# Nanobody substitutions against a PaREP1 family protein

The target is a PaREP1 family protein from Vulcanisaeta.

Target sequence: MSSEEIINKARELVIKLRTAEELVRSGKLDDGIKLFREATKEAKEAKLFDNYIAIIRRVRRLINETRARQARSAAKQETKAGEGKA

Starting nanobody, numbered sequentially along the chain: QVQLQESGGGLVQAGGSLRLSCTTSGRIFFIAALSWFRQAPGEEREFVGAISRFVKSTDYADSVKGRFTISRDNAKNTFYLQMNSLKTEDTAVYYCAAGLRALSRGPEDYPYWGQGTQVTVSS

Structure prediction before any mutation:
């Protein structure tokens, strides 16, 4: 196992985190969350979590904000549907 | 630094099926998305579909939805375009491409391209 192979696998972890962020921004929230969870698990197992904490926090914040936005939109739709029933 | 090689093109009758392959090699660790584009003579290169390298996330042009499927085999560093219910308007040179960003329809987001494989659909 070469040093270059080890470095490239670690770089792939960063690419996974960035890709998860882009999936969330493009509306593929579930895919983004799945990749984010996989990437953070890999970071912990490789003892690299602290090395990537800034990007991990940024992506987690984006996921949380996106979930909140979707929950607010869903609540508005339920209110309109309830009004139609009455 | 990334090489892409298409295969599987050819002549097929309308209504038929064909599977294209794209083998990737080189420094693939930074590739986030793989895509297929096509180009008919005298036309601009057209997005066909894309797949994430990391998750089961795909995107397809409306003209091929339901007929074409992209898949990948990470063990072989290969991804595929399964083309079903082919029409004469699907006739084109098909290109595989690799990009550094999550799924994109723009050819400008794909720095690496294969040389293309001809697909000809006869009536």
């Amino acid at each position: 196992m070469s040093s270059e192979e080890i470095i490239n696998k670690a770089r792939e972890l960063v690419i996974k985190l960035r890709t998860a962020e882009e999936l969330v921004r493009s509306g593929k929230l579930d895919d983004g969350i799945k990749l984010f969870r996989e990437a953070t698990k890999e970071a912990k197992e490789a003892k690299l979590f602290d090395n990537y904490i800034a990007i991990i926090r940024r992506v987690r914040r984006l996921i949380n904000e996106t979930r909140a936005r979707q929950a607010r939109s869903a609540a508005k739709q339920e209110t309109k549907a309830g009004e139609g029933k009455a | 630094q990334v090489q892409l090689q298409e295969s599987g093109g050819g002549l097929v009758q309308a209504g038929g099926s064909l599977r294209l392959s794209c083998t990737t090699s080189g420094r693939i660790f930074f590739i986030a998305a793989l895509s297929w584009f096509r180009q008919a003579p005298g036309e601009e290169r057209e997005f066909v579909g894309a797949i994430s390298r990391f998750v089961k996330s795909t995107d397809y042009a409306d003209s091929v939805k339901g007929r074409f499927t992209i898949s990948r085999d990470n063990a072989k560093n290969t991804f595929y375009l399964q083309m079903n219910s082919l029409k004469t308007e699907d006739t084109a040179v098909y290109y595989c491409a690799a990009g550094l960003r999550a799924l994109s329809r723009g050819p400008e987001d794909y720095p690496y391209w294969g040389q293309g494989t001809q697909v000809t659909v006869s009536s």

All structures and binding effects here are computed, not measured, and may be mistaken.

## The CDR2 contacts around target Asp31

The Val55→Trp substitution in the binder seems to hurt predicted binding badly. Val55, in CDR2, rests against target Asp31 and Leu35, and with tryptophan there the nanobody has no reliably predicted position on the target. The likely reading is that an indole is too large for a space that suits a short, branched side chain. The starting design remains the incumbent, the best so far and the basis for the next step.

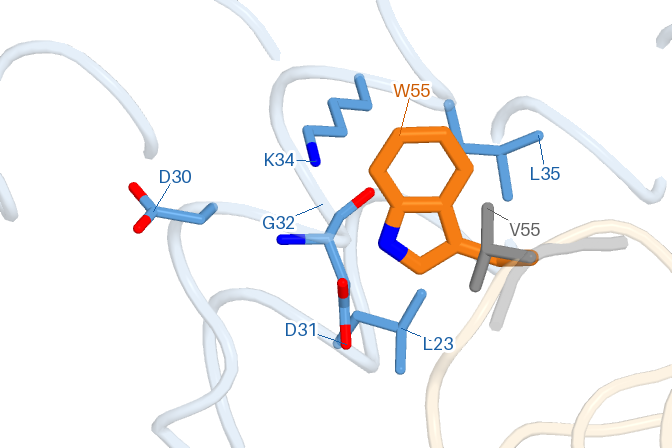
Val55→Trp laid onto the earlier design's pose, with the old side chain in gray, the new one in orange and target residues, including Asp31 and Leu35, in blue. Throughout, dashed lines are the polar contacts of just the one model drawn; the description keeps to bonds found in a majority of the models.

With Ser57→Gly present, the binder's hold on the target is expected to loosen greatly. Ser57, also in CDR2, touches target Asp31 and hydrogen bonds to it, whereas the glycine variant yields no convincing complex. Glycine removes a hydroxyl well suited to a carboxylate and makes the backbone more flexible, and either could be responsible. Serine stays.

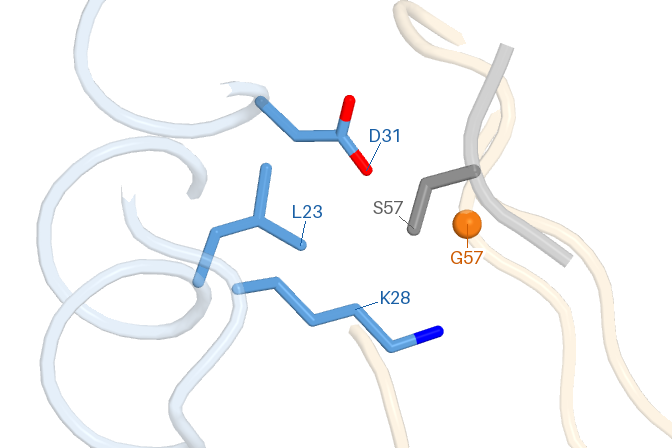
Ser57→Gly beside target Leu23, Lys28 and Asp31.

## The CDR3 edge

Predicted binding after Ser104→Arg is tentatively improved. Neither side chain at this CDR3 position makes a steady contact with the target at this step, but nearby binder Arg101 gains a salt bridge to target Glu22. The benefit may therefore be indirect, perhaps through the way the loop sits. The variant with Arg104 becomes the incumbent.

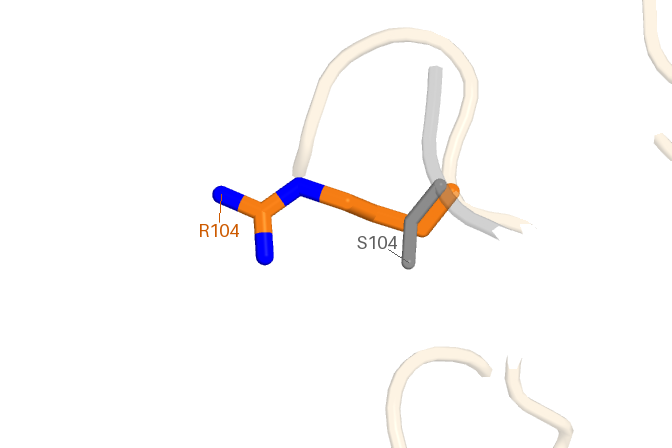
Ser104→Arg, with no target residue close enough to be drawn.

## Position 55 and the flanking loops

Consider Ile31→Val + Val55→Tyr. Relative to the incumbent, the binder's computed affinity is sharply lowered. Binder Ile31, in CDR1, has no steady target contact, while Val55 lies against target Asp31 and Leu35; after both changes, the nanobody cannot be placed with confidence. A large ring at 55 is the natural suspect, given the tryptophan result, but this step does not separate the substitutions. Neither is kept.

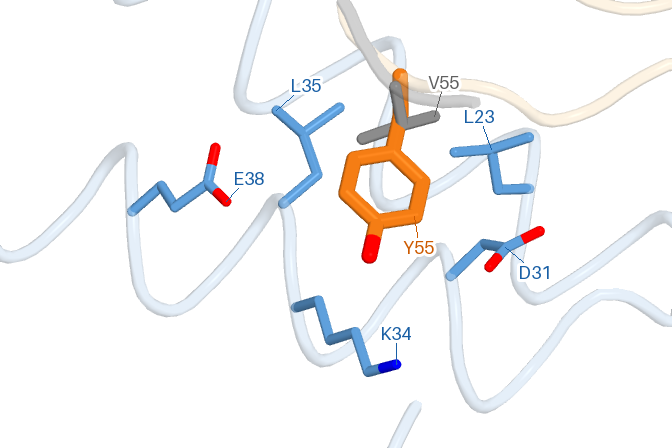
Val55→Tyr among target Leu23, Asp31, Lys34, Leu35 and Glu38.

The Val55→Arg + Arg101→Tyr pair appears to do severe harm to predicted binding. It puts a long, charged side chain where valine meets target Asp31 and Leu35, and removes the CDR3 charge that pairs with target Glu22. No dependable bound arrangement emerges, so there are no new contacts to interpret. Either change could be enough, and the incumbent stands.

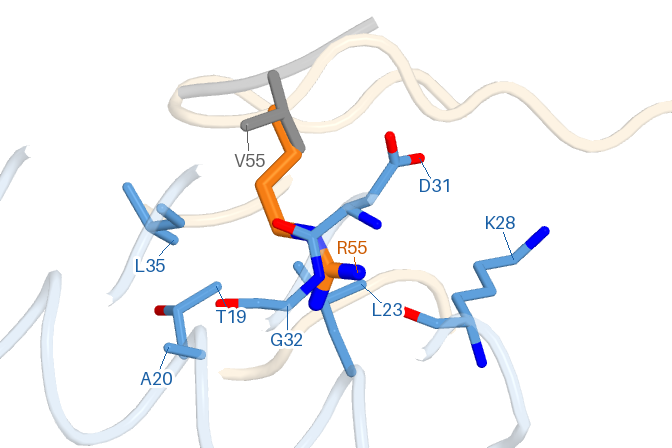
Val55→Arg laid onto the earlier design's pose, near target residues including Leu23, Asp31 and Leu35.

## The target helix from Asn8 to Leu23

Provided Phe29→Leu is present, the binder's modelled hold loosens. In the incumbent, this CDR1 phenylalanine lies against target Arg11, and leucine touches target Asn8 instead. A flat aromatic face is a good partner for arginine, and the smaller aliphatic side chain probably covers this stretch of helix less well. Leucine is not carried forward.

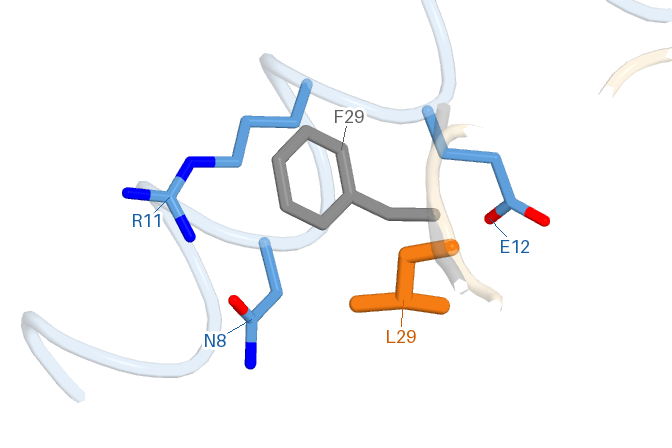
Phe29→Leu facing target Asn8, Arg11 and Glu12.

Binding after Ala102→His is tentatively predicted to be reduced. Ala102, in CDR3, makes a backbone hydrogen bond to target Glu22. Histidine keeps that bond and adds packing against target Thr19, Glu22 and Leu23. Elsewhere, binder Val55 reaches target Leu23 and binder Arg104 forms a salt bridge with Glu22, but binder Leu103 leaves target Lys28. That loss might outweigh the gains, although the contacts do not clearly explain the result. Alanine stays.

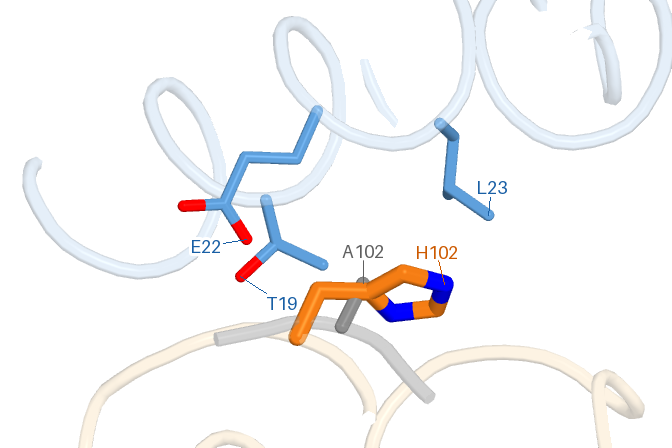
Ala102→His next to target Thr19, Glu22 and Leu23.

Take Phe29→Lys + Arg53→Glu. Compared with the incumbent, predicted affinity is lowered. Binder position 29 moves its contact from target Arg11 to Glu12, while position 53, in CDR2, gives up its salt bridge to Glu12 and has no steady partner left. New contacts from binder Val55 to target Lys34, and from binder Leu103 to target Leu23, evidently do not compensate. Placing an acid near Glu12 and losing the ring at 29 are both plausible costs, and the pair is dropped.

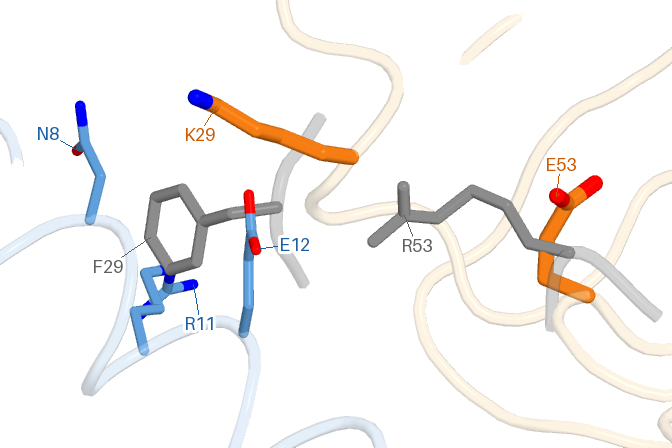
Phe29→Lys + Arg53→Glu with target Asn8, Arg11 and Glu12.

The Phe29→Tyr + Leu100→Arg pair seems to help predicted binding. Where phenylalanine touches target Arg11, tyrosine lies against target Asn8 and Glu12, keeping a ring while adding a hydroxyl that may suit these polar neighbours. In CDR3, Leu100 has no steady contact, whereas Arg100 makes a backbone hydrogen bond with target Arg18. The gain cannot be assigned to either substitution alone, and both join Arg104 in the incumbent.

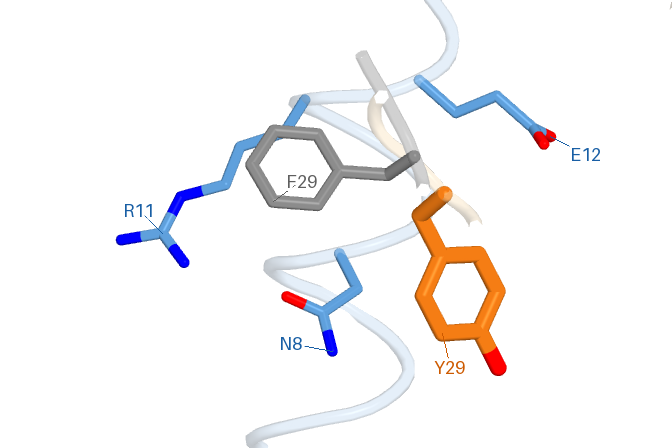
Phe29→Tyr alongside target Asn8, Arg11 and Glu12.

## CDR2 positions 53 and 54

With Phe54→Thr in place, the binder's grip is predicted to weaken greatly. Phe54 spans target Glu12, Ile15, Lys16, Thr19 and Leu35, a surface offering both hydrophobic side chains and the carbon portions of polar ones. Threonine reaches only Ile15. The nanobody shifts, losing the salt bridge from its Arg53 to target Glu12 and the backbone hydrogen bond from its Ala102 to target Glu22. This suggests that the ring positions the wider interface, and the incumbent keeps it.

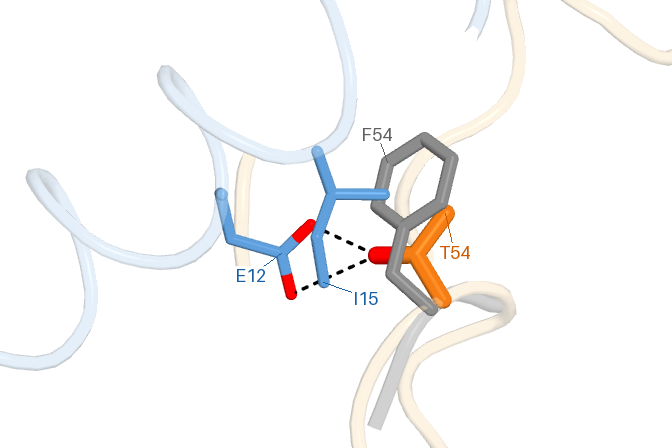
Phe54→Thr with target Glu12 and Ile15, the old binder laid onto the new pose.

Computed binding after Phe54→Glu is much reduced. The ring's broad contact gives way to a complex too uncertain to interpret. Glutamate would bring a charge against hydrophobic target Ile15 and Leu35, close to acidic Glu12, which probably costs more than target Lys16 could repay. The incumbent is unchanged.

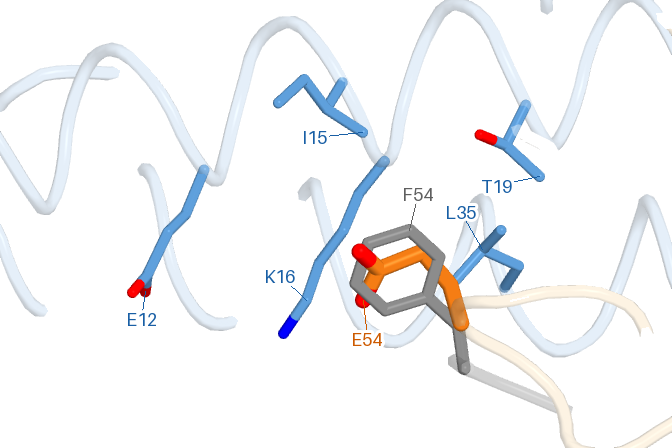
Phe54→Glu amid target Glu12, Ile15, Lys16, Thr19 and Leu35.

Now consider Arg53→Lys. Modelled affinity falls far below the incumbent's. Lysine still forms the salt bridge to target Glu12, and binder Phe30 even gains a contact with target Ile15, so the contacts do not account for the drop. Arginine's flat guanidinium may offer a reach and hydrogen-bond geometry that lysine's amine cannot reproduce. Arg53 is retained.

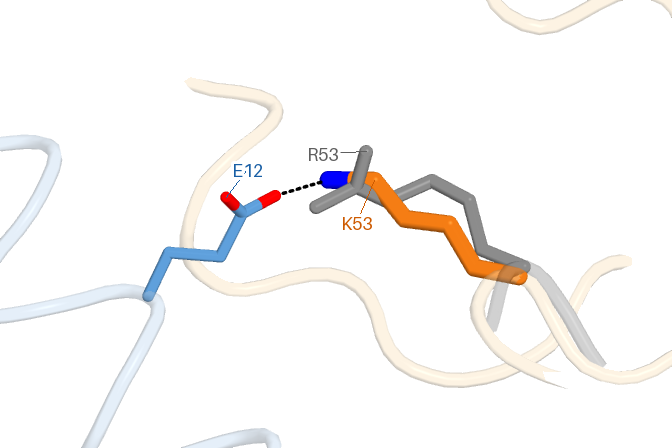
Arg53→Lys opposite target Glu12.

## Around the target's Lys28 loop

The Leu103→Val substitution seems to hurt computed binding. Leu103, in CDR3, leans on target Lys28, while the shorter valine makes no lasting contact. Binder Phe30 picks up target Ile15, but binder Ser57 loses its hydrogen bond to target Asp31. Leucine's length probably lets it reach the lysine and steady this side of the interface. The incumbent keeps Leu103.

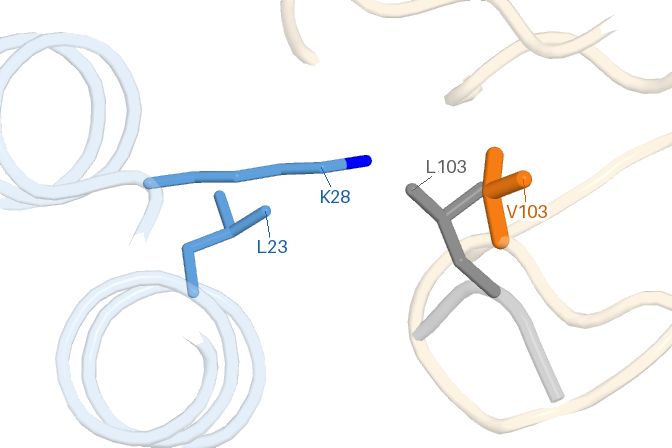
Leu103→Val near target Leu23 and Lys28.

Once Ser57→His is present, the binder's hold is expected to loosen markedly. In the incumbent, Ser57 touches target Lys28 and hydrogen bonds to target Asp31; histidine keeps only the Lys28 contact. Binder Arg101 and Leu103 gain packing against target Glu22 and Leu23, respectively, while binder Tyr29 comes off target Glu12. Histidine can donate a hydrogen bond, but its ring probably cannot fit where the small hydroxyl does. It is not adopted.

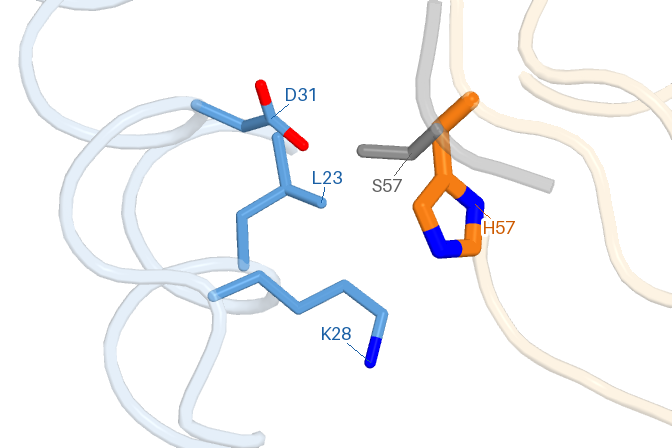
Ser57→His with target Leu23, Lys28 and Asp31.

## The CDR1 edge

Predicted binding after Phe30→Leu is tentatively improved. Binder Phe30 rests against target Arg11 in the incumbent, whereas leucine only grazes target Ile15. Its neighbour Tyr29, however, gains a hydrogen bond to target Asn8. The smaller side chain may give the tyrosine room to settle, which would explain a gain from a residue that itself touches so little. Leu30 enters the incumbent.

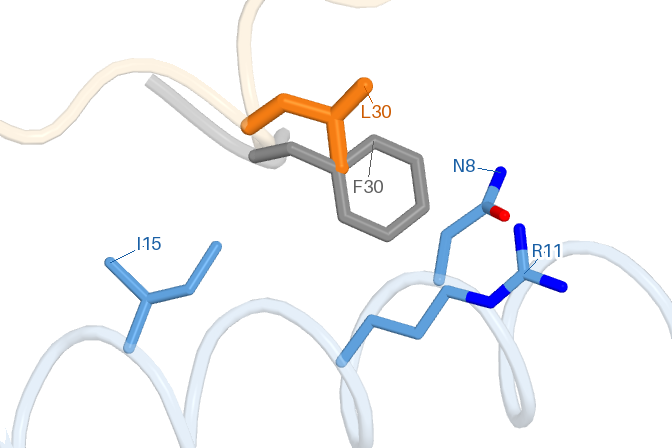
Phe30→Leu by target Asn8, Arg11 and Ile15.

## CDR2 and the arginines of the other loops

Consider Phe54→Met + Arg101→Leu. Against the incumbent, the binder's predicted affinity is greatly lowered. Methionine is hydrophobic but lacks the rigid face that Phe54 lays across target Ile15, Leu35 and their neighbours. Leucine at 101 removes a positive charge close to target Arg18, but also the means of pairing with target Glu22. The variant has no trustworthy placement, the blame cannot be divided, and neither change is kept.

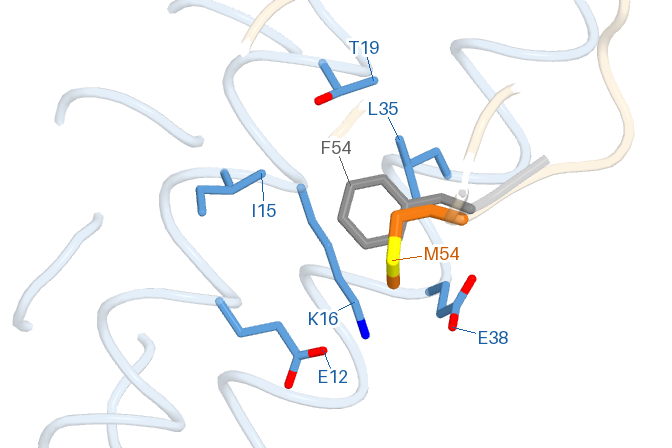
Phe54→Met among target residues including Ile15, Lys16, Thr19 and Leu35.

The Arg27→Ile + Ser57→Ile pair appears to hurt modelled binding severely. Binder Arg27, in CDR1, sits near the like charge of target Arg11, and isoleucine there makes no steady contact. At 57, isoleucine still touches target Lys28 but loses serine's hydrogen bonding to target Asp31, including the backbone bond. Binder Val55 gains target Leu23, yet Lys28 loses both its backbone hydrogen bond with binder Thr58 and its contact with binder Leu103. The earlier results at 57 make that substitution the likelier cause, though the change at 27 is never tested alone. Both are dropped.

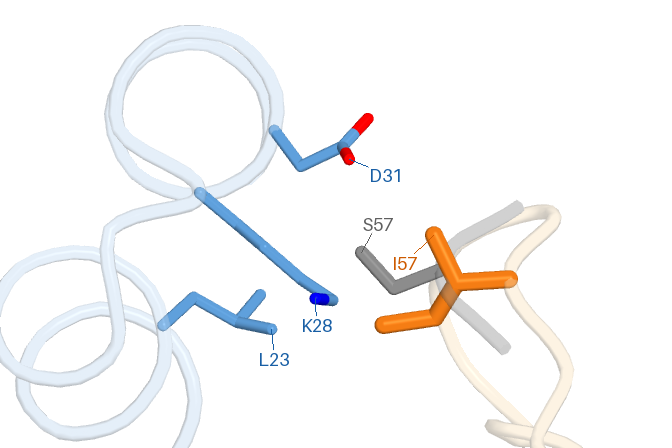
Ser57→Ile beside target Leu23, Lys28 and Asp31.

## The whole interface

The best design overall carries Phe29→Tyr + Phe30→Leu + Leu100→Arg + Ser104→Arg. It is predicted to bind far better than the start, with moderate confidence in the modelled interface.

Final sequence: QVQLQESGGGLVQAGGSLRLSCTTSGRIYLIAALSWFRQAPGEEREFVGAISRFVKSTDYADSVKGRFTISRDNAKNTFYLQMNSLKTEDTAVYYCAAGRRALRRGPEDYPYWGQGTQVTVSS

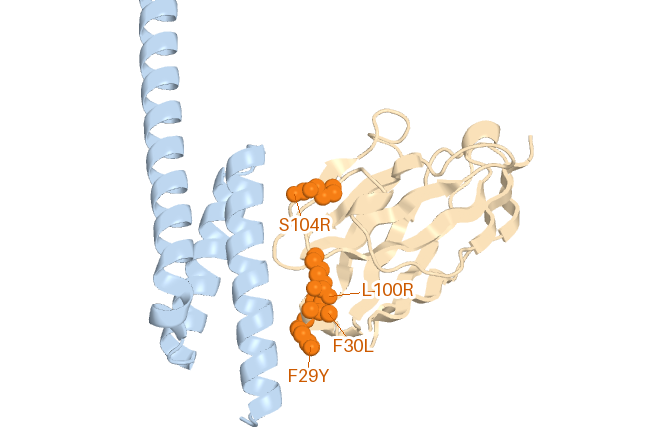
The final complex, with the target in pale blue, the binder in pale orange and the side chains that differ from the start as orange spheres.

The predictions favor a binder built around a closely fitted CDR2. They call for phenylalanine at 54 to cover the target surface around Ile15 and Leu35, and specifically arginine at 53 to pair with target Glu12. A compact valine suits 55, and a small hydroxyl at 57 bonds to target Asp31, beside the backbone bond from binder Thr58 to target Lys28.

The computed gains come from the flanking loops. In CDR1, the favored combination is Tyr29, which in the final model bonds to target Asn8 and lies along Arg11 and Glu12, with leucine beside it at 30. CDR3 gathers around target Glu22, with salt bridges from Arg101 and Arg104 and a backbone bond from the small Ala102, while Leu103 reaches target Lys28. Binder Arg100 has no steady contact in the final model, so its own contribution remains uncertain.

The predictions argue against bulk at binder positions 55 and 102, losing the ring at 29 or 54, replacing serine at 57, and shortening the side chain at 103. They also caution against treating lysine as a stand-in for Arg53, or accepting new contacts at the expense of those already made with target Glu12, Lys28 and Asp31.